Shaping a nanobody to an alphaproteobacterial transcriptional regulator

The site on this transcriptional regulator from Alphaproteobacteria poses a mixed chemical problem. Nonpolar side chains lie among acidic, basic and polar groups on helices and loops, so a nanobody must cover the greasy parts without stranding the charges. All structures and verdicts on binding here are computed, not measured.

Target: MAAETNDLSDRALSIFSFAAYHHLISGQPISSVVRRDGSGHRADPEGAAEVESRGLATLSDDEITFTEPGVAFVEQVVAAIRQATGR

Starting nanobody: EVQLVESGGGLVQAGGSLRLSCVASGITSNLDNAAWYRQPPGNERDWVATIIGNLPLYADSVKGRFTVSRDNAKNTLYLQMNSLEPEDTATYYCWDASNKIWGQGTLVTVSS

In silico complex, binder last:
Amino acid sequence: MAAETNDLSDRALSIFSFAAYHHLISGQPISSVVRRDGSGHRADPEGAAEVESRGLATLSDDEITFTEPGVAFVEQVVAAIRQATGR
Amino acid sequence: EVQLVESGGGLVQAGGSLRLSCVASGITSNLDNAAWYRQPPGNERDWVATIIGNLPLYADSVKGRFTVSRDNAKNTLYLQMNSLEPEDTATYYCWDASNKIWGQGTLVTVSS
């Protein structure tokens, strides 16, 4: 078997994808996302737990608040999305 | 008992280089979620670099000059610091996010 990677899971990446969405829509850096809203949206609980355990965010009842390395990764995700356009 | 021990600090002239090491001892993870922080004299601890699996992340102030890496076989996290500036003077700490454990720190002094 190949050595297992300890890369971020897709569930963890879903948290950063949501943050990148808000960055792109607002035009402003994002330092937190909601864990759930009243409309039924909910951050993936396994993804949120992983992001926290990796030191990329802290969790409250209502929000996922990114640490400095977490914010740095959100910015990389935004940059990667823009890069996909070739521009 | 899990412990992190930093080493490699010292006095270096501006423009110089240093390599810091952080060895994890005890039964611990392979430092998959590890970071370097630094505390300048009289200031708060600032984030420097993080490694998540194979993904390195850097604070803007050190991008291009510092490189974080990990050797899983030696259970060791490294910080290669190039083009050092006096503002890099600080005590450097290793942080294991998974176990929430700090090292004791190694002092880096960069003289002009």

Numbering is sequential along each chain, not by an antibody scheme. Every change is in the binder, and each mutant is compared with the parent, the best design so far.

What does Ile52→Leu + Leu57→Ile do in CDR2?

Result: The mutant ranks worse. Leu52 keeps the target's Leu8, Arg54 and Leu56, while Ile57 adds Ala72 to Pro69 and Phe73. However, binder Asn33 loses its hydrogen bond to target Arg54, and binder Thr50 leaves Pro69, suggesting that altered branching disturbs the neighbors.

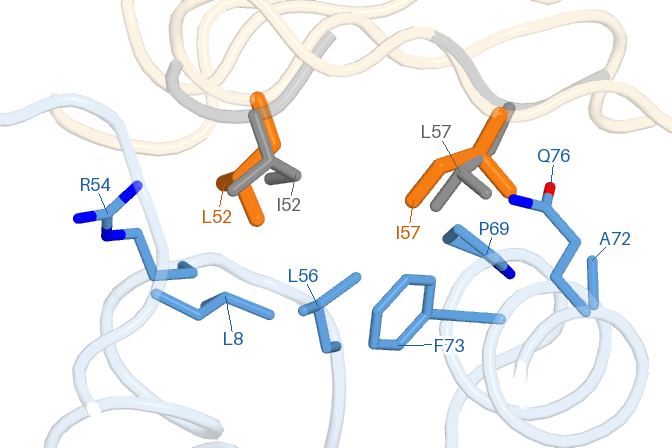
Ile52→Leu + Leu57→Ile near target Leu8, Arg54, Leu56 and Phe73, with old side chains gray, new ones orange and target residues blue. Each close-up shows one of several predicted models, with close polar atoms joined by dashes; the text follows the consensus of the predictions, so the two can differ.

How does Leu57→Phe + Tyr58→Trp fare?

Result: It ranks worse. Phe57 reaches further, to target Leu56 and Gln76, but Trp58 stays peripheral, as tyrosine was. Binder Thr50 loses Pro69, and Asn33's hydrogen bond shifts to the backbone of target Arg54.

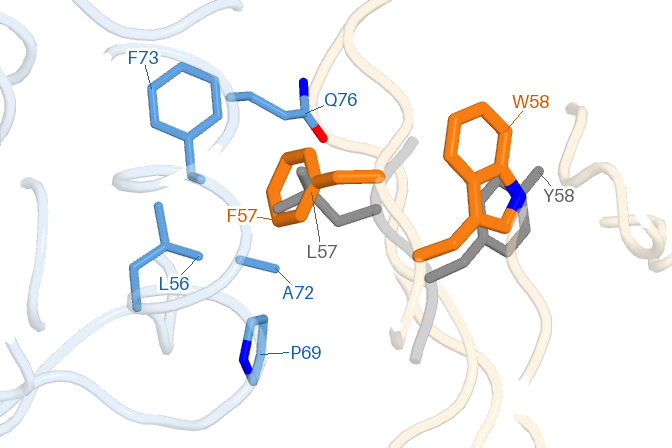
Leu57→Phe + Tyr58→Trp beside target Leu56, Pro69, Phe73 and Gln76.

What about Asn33→Ala + Asn54→Arg?

Result: This pair ranks better and becomes the parent. Where Asn54 only grazed the target, the binder's new arginine rests against Thr5 and gains a salt bridge and backbone hydrogen bond with Asp7. In CDR1, Ala33 still touches target Arg54 but forfeits the hydrogen bond. Charge pairing is the likely benefit, though neither change is tried alone.

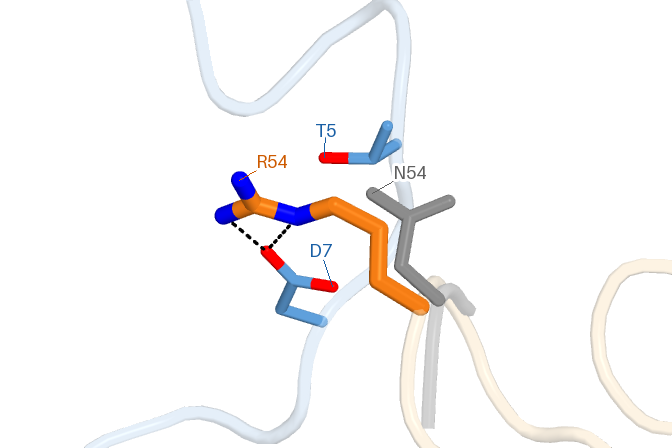
Asn54→Arg with target Thr5 and Asp7.

What happens with Ile52→Tyr?

Result: The mutant ranks far worse. Isoleucine nestles against target Leu8, Arg54 and Leu56, whereas tyrosine yields no reliable binding arrangement. Its ring may be too large for the space.

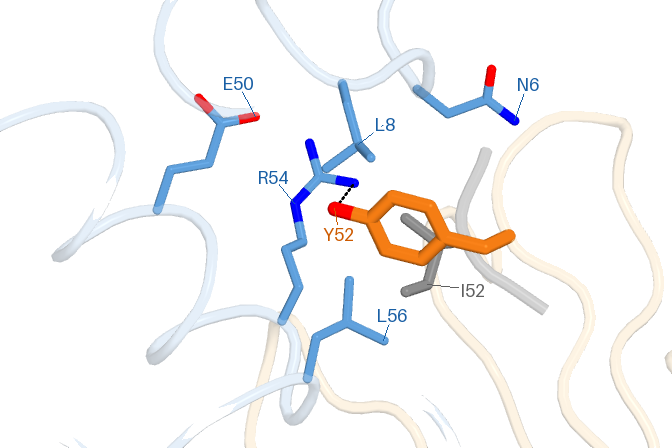
Ile52→Tyr amid target Leu8, Arg54 and Leu56.

How does Ala33→Pro + Thr50→Ile compare?

Result: It ranks worse than the parent. Pro33 still meets target Arg54, Ile50 still meets Pro69, and binder Leu57 adds Gln76. These contacts do not explain the drop.

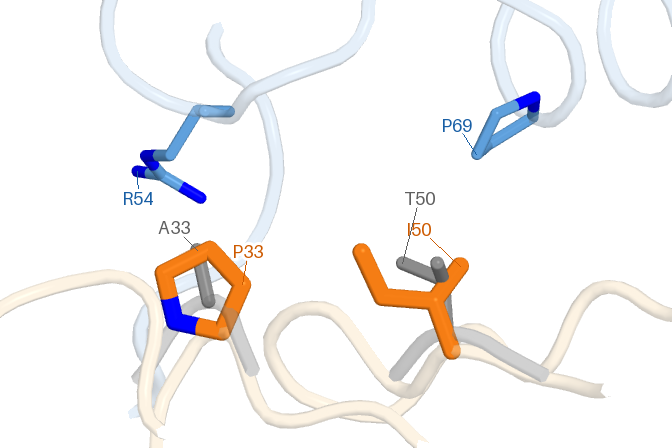
Ala33→Pro + Thr50→Ile beside target Arg54 and Pro69.

What does Ala97→His do in CDR3?

Result: It ranks better and is carried forward. Alanine touched only target Arg54. Histidine also lies against Gly55 and hydrogen-bonds to the backbone of Glu52 and Gly55, although binder Arg54 slips off Thr5. The ring seems to supply both surface contact and polar partners where a target helix ends.

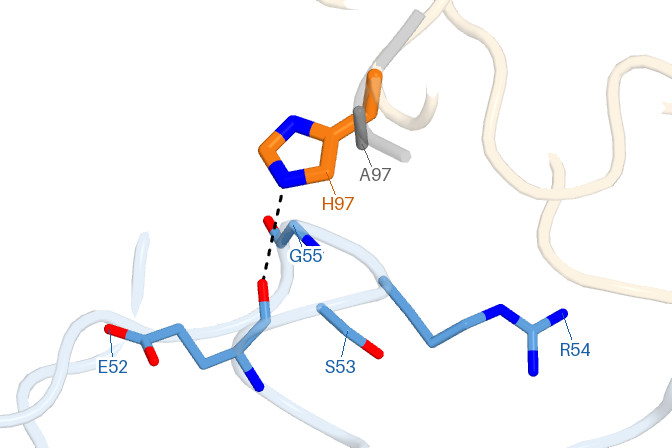
Ala97→His beside target Glu52, Ser53, Arg54 and Gly55.

And Leu55→Asp in CDR2?

Result: This change ranks far worse. Aspartate still adjoins target Phe73, but an aromatic face probably compensates poorly for the water a carboxylate must shed. Binder His97 also loses its hydrogen bond to Gly55, and Thr50 leaves Pro69.

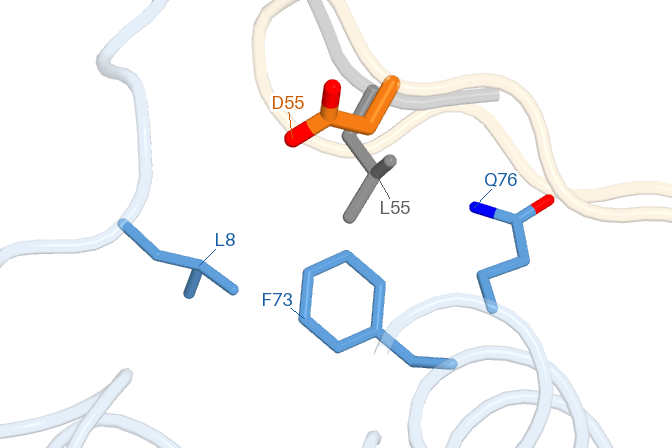
Leu55→Asp near target Leu8, Phe73 and Gln76.

What comes of Gly53→Asp + Tyr58→Gln?

Result: The pair ranks far worse. Unlike glycine, which only brushed the target, Asp53 presses against Asn6 and Asp7, bonds to Asp7's backbone and forms a salt bridge with target Arg54. Yet binder Arg54 loses its own backbone hydrogen bond to Asp7, perhaps through crowding. Position 58 still just skims Ala72.

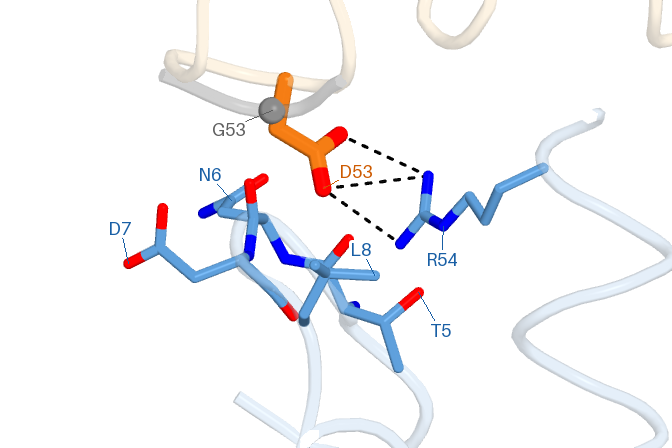
Gly53→Asp among target Thr5, Asn6, Asp7 and Arg54.

How does Gly53→Asp + His97→Thr behave?

Result: It too ranks far worse. Asp53 bonds to the target loop's backbone but sits near the like-charged Asp7, and binder Arg54 again loses its backbone hydrogen bond. Thr97 touches target Arg54 without histidine's hydrogen bonds. Either change could be responsible.

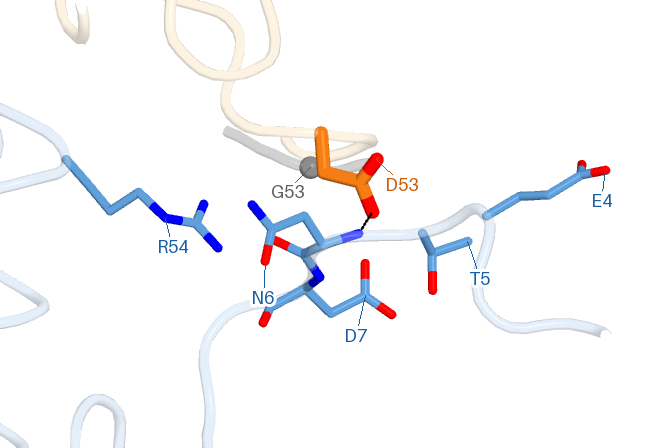
Gly53→Asp near target Glu4, Asn6 and Asp7.

What is the effect of Leu55→Trp + His97→Ser?

Result: The mutant ranks far worse. Trp55 spans target Phe73 and Gln76, and Ser97 bonds to the backbone of Ser53, Arg54 and Gly55 but lacks the ring's packing. Binder Thr50, Ile52 and Arg54 all lose contacts, so the new hydrogen bonds apparently cannot offset a disturbed fit.

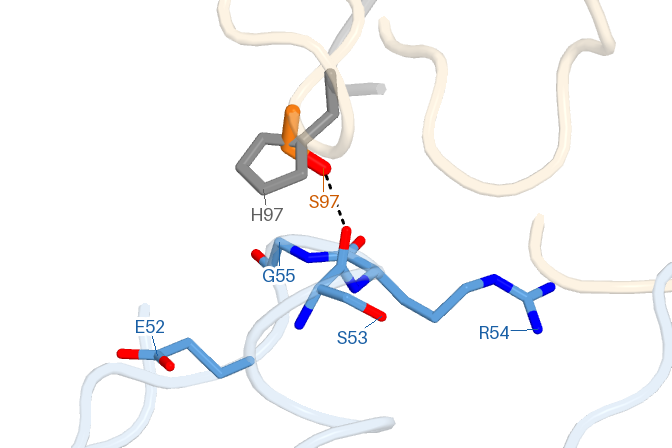
His97→Ser beside target Ser53, Arg54 and Gly55.

What about Leu55→Ala?

Result: Alanine ranks worse. It scarcely reaches target Phe73, which leucine covered, and binder Thr50 leaves Pro69. The milder drop than with aspartate suggests that losing nonpolar contact costs something, and adding charge costs more.

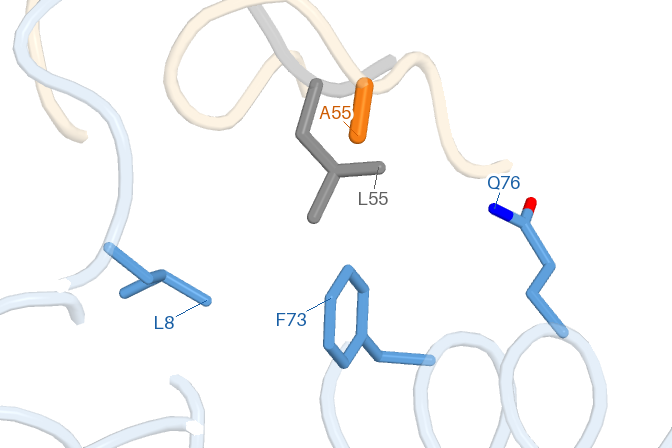
Leu55→Ala near target Leu8, Phe73 and Gln76.

How does Leu57→Met do?

Result: It ranks worse, although methionine keeps target Pro69 and Phe73 and adds Leu56. The contacts offer no clear cause; leucine's shape may simply fit more closely.

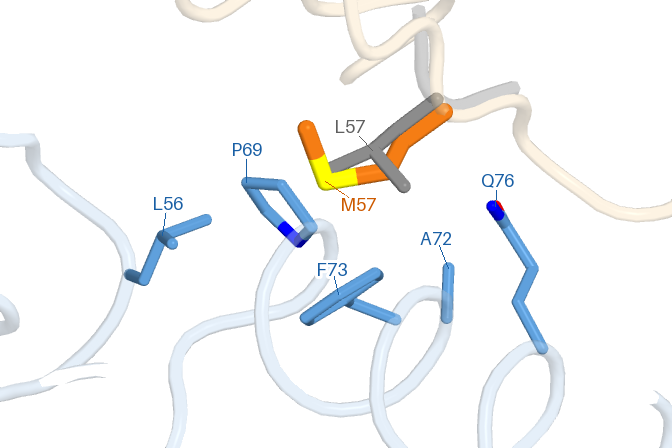
Leu57→Met beside target Leu56, Pro69 and Phe73.

What does Pro56→His do in CDR2?

Result: The ranking is about the same, and the parent stays. Both residues hydrogen-bond to target Gln76 through their backbone, which may explain the tolerance. Binder Leu57 adds Ala72 and Gln76 without evident benefit.

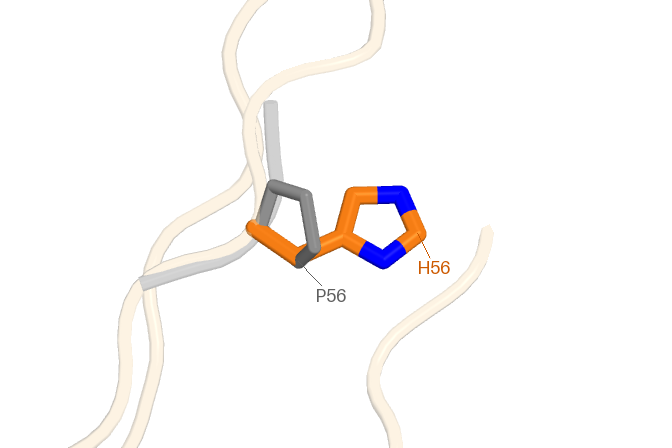
Pro56→His, with no target residue close enough to be drawn.

And Ala34→Leu + Pro56→Gln?

Result: This mutant ranks better and becomes the parent. Position 34, in CDR1, has no lasting target contact before or after, and Gln56 keeps the backbone bond to Gln76. Binder Leu57 gains Ala72 while Ile52 loses Leu8. The contacts leave the gain unexplained, and neither change can claim it alone.

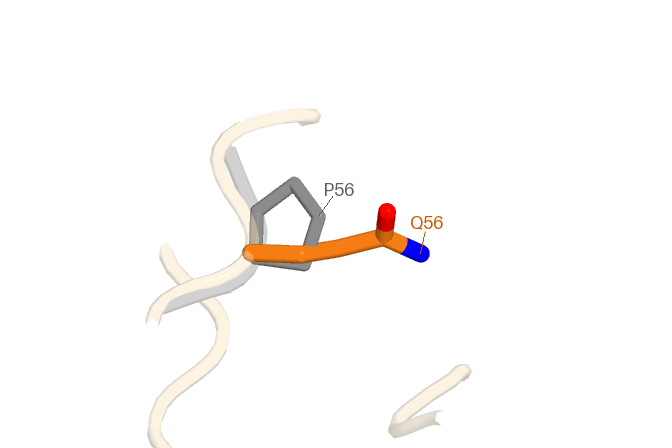
Pro56→Gln, with no target residue within drawing distance.

What happens with Asp32→Asn + Ile52→Asp?

Result: The pair ranks worse. The salt bridge to target Arg54 passes from CDR1's Asp32 to Asp52, while Asn32 hydrogen-bonds to Asn6. Isoleucine's packing against target Arg54 and Leu56 disappears, so relocating the charge seems to sacrifice nonpolar contact.

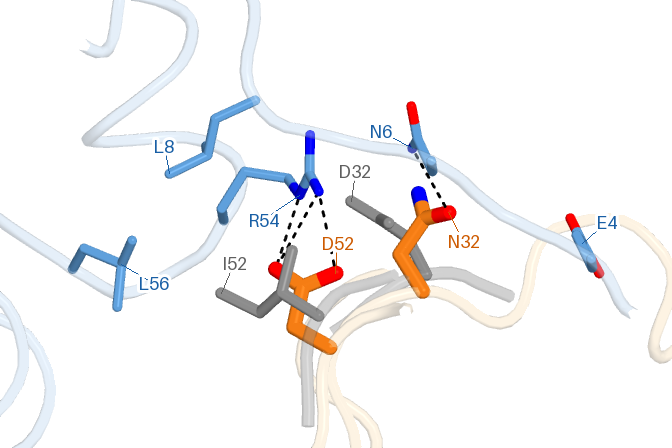
Asp32→Asn + Ile52→Asp near target Asn6, Arg54 and Leu56.

How does Gln56→Pro + His97→Ser fare?

Result: It ranks worse. Pro56 loses the backbone bond to target Gln76. Ser97 hardly reaches target Arg54, giving up histidine's packing and its bonds to the backbone of Ser53 and Gly55. Both losses may matter.

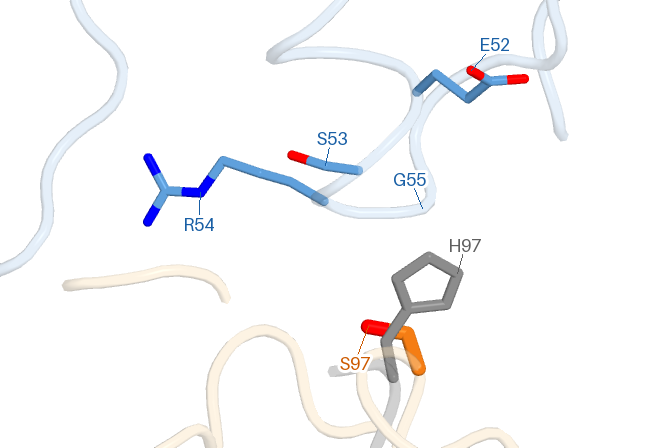
His97→Ser near target Ser53, Arg54 and Gly55.

The best design overall carries Asn33→Ala + Ala34→Leu + Asn54→Arg + Pro56→Gln + Ala97→His. It ranks far better than the start, and its interface is predicted with confidence.

Final nanobody: EVQLVESGGGLVQAGGSLRLSCVASGITSNLDALAWYRQPPGNERDWVATIIGRLQLYADSVKGRFTVSRDNAKNTLYLQMNSLEPEDTATYYCWDHSNKIWGQGTLVTVSS

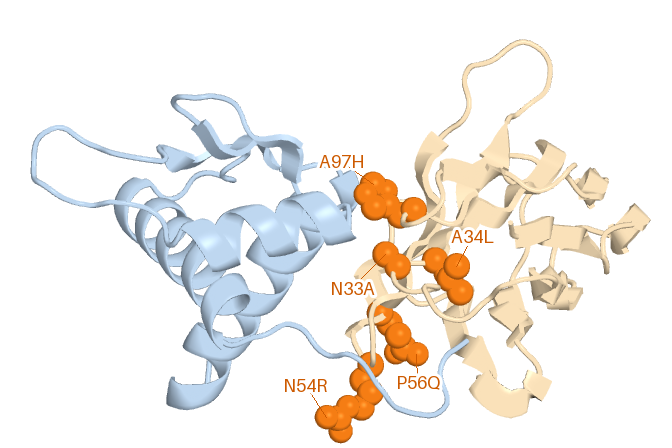
The final complex, with the target pale blue, the binder pale orange and side chains that differ from the start as orange spheres.

The predictions favor a nonpolar core of moderate-sized side chains: binder Ile52 against target Arg54 and Leu56, Leu55 on Phe73, and Leu57 across Pro69, Ala72 and Phe73. Framework Trp47, never varied, and Thr50 help cover the target's Pro69 region.

Around that core, they favor matched polar groups: binder Arg54 opposite target Asp7, Asp32 opposite target Arg54, and His97 against the backbone near target Gly55. Binder position 56 bonds to Gln76 through its backbone and tolerates several side chains. The preferred design also keeps Ala33 and Gly53 small and includes Leu34, whose role is unclear.

Mutants with aspartate at binder positions 52, 53 or 55, bulky aromatics in the core, or serine or threonine in place of His97 all rank worse, though many carry a second change. Extra contacts alone do not promise stronger predicted binding, especially when they displace existing ones.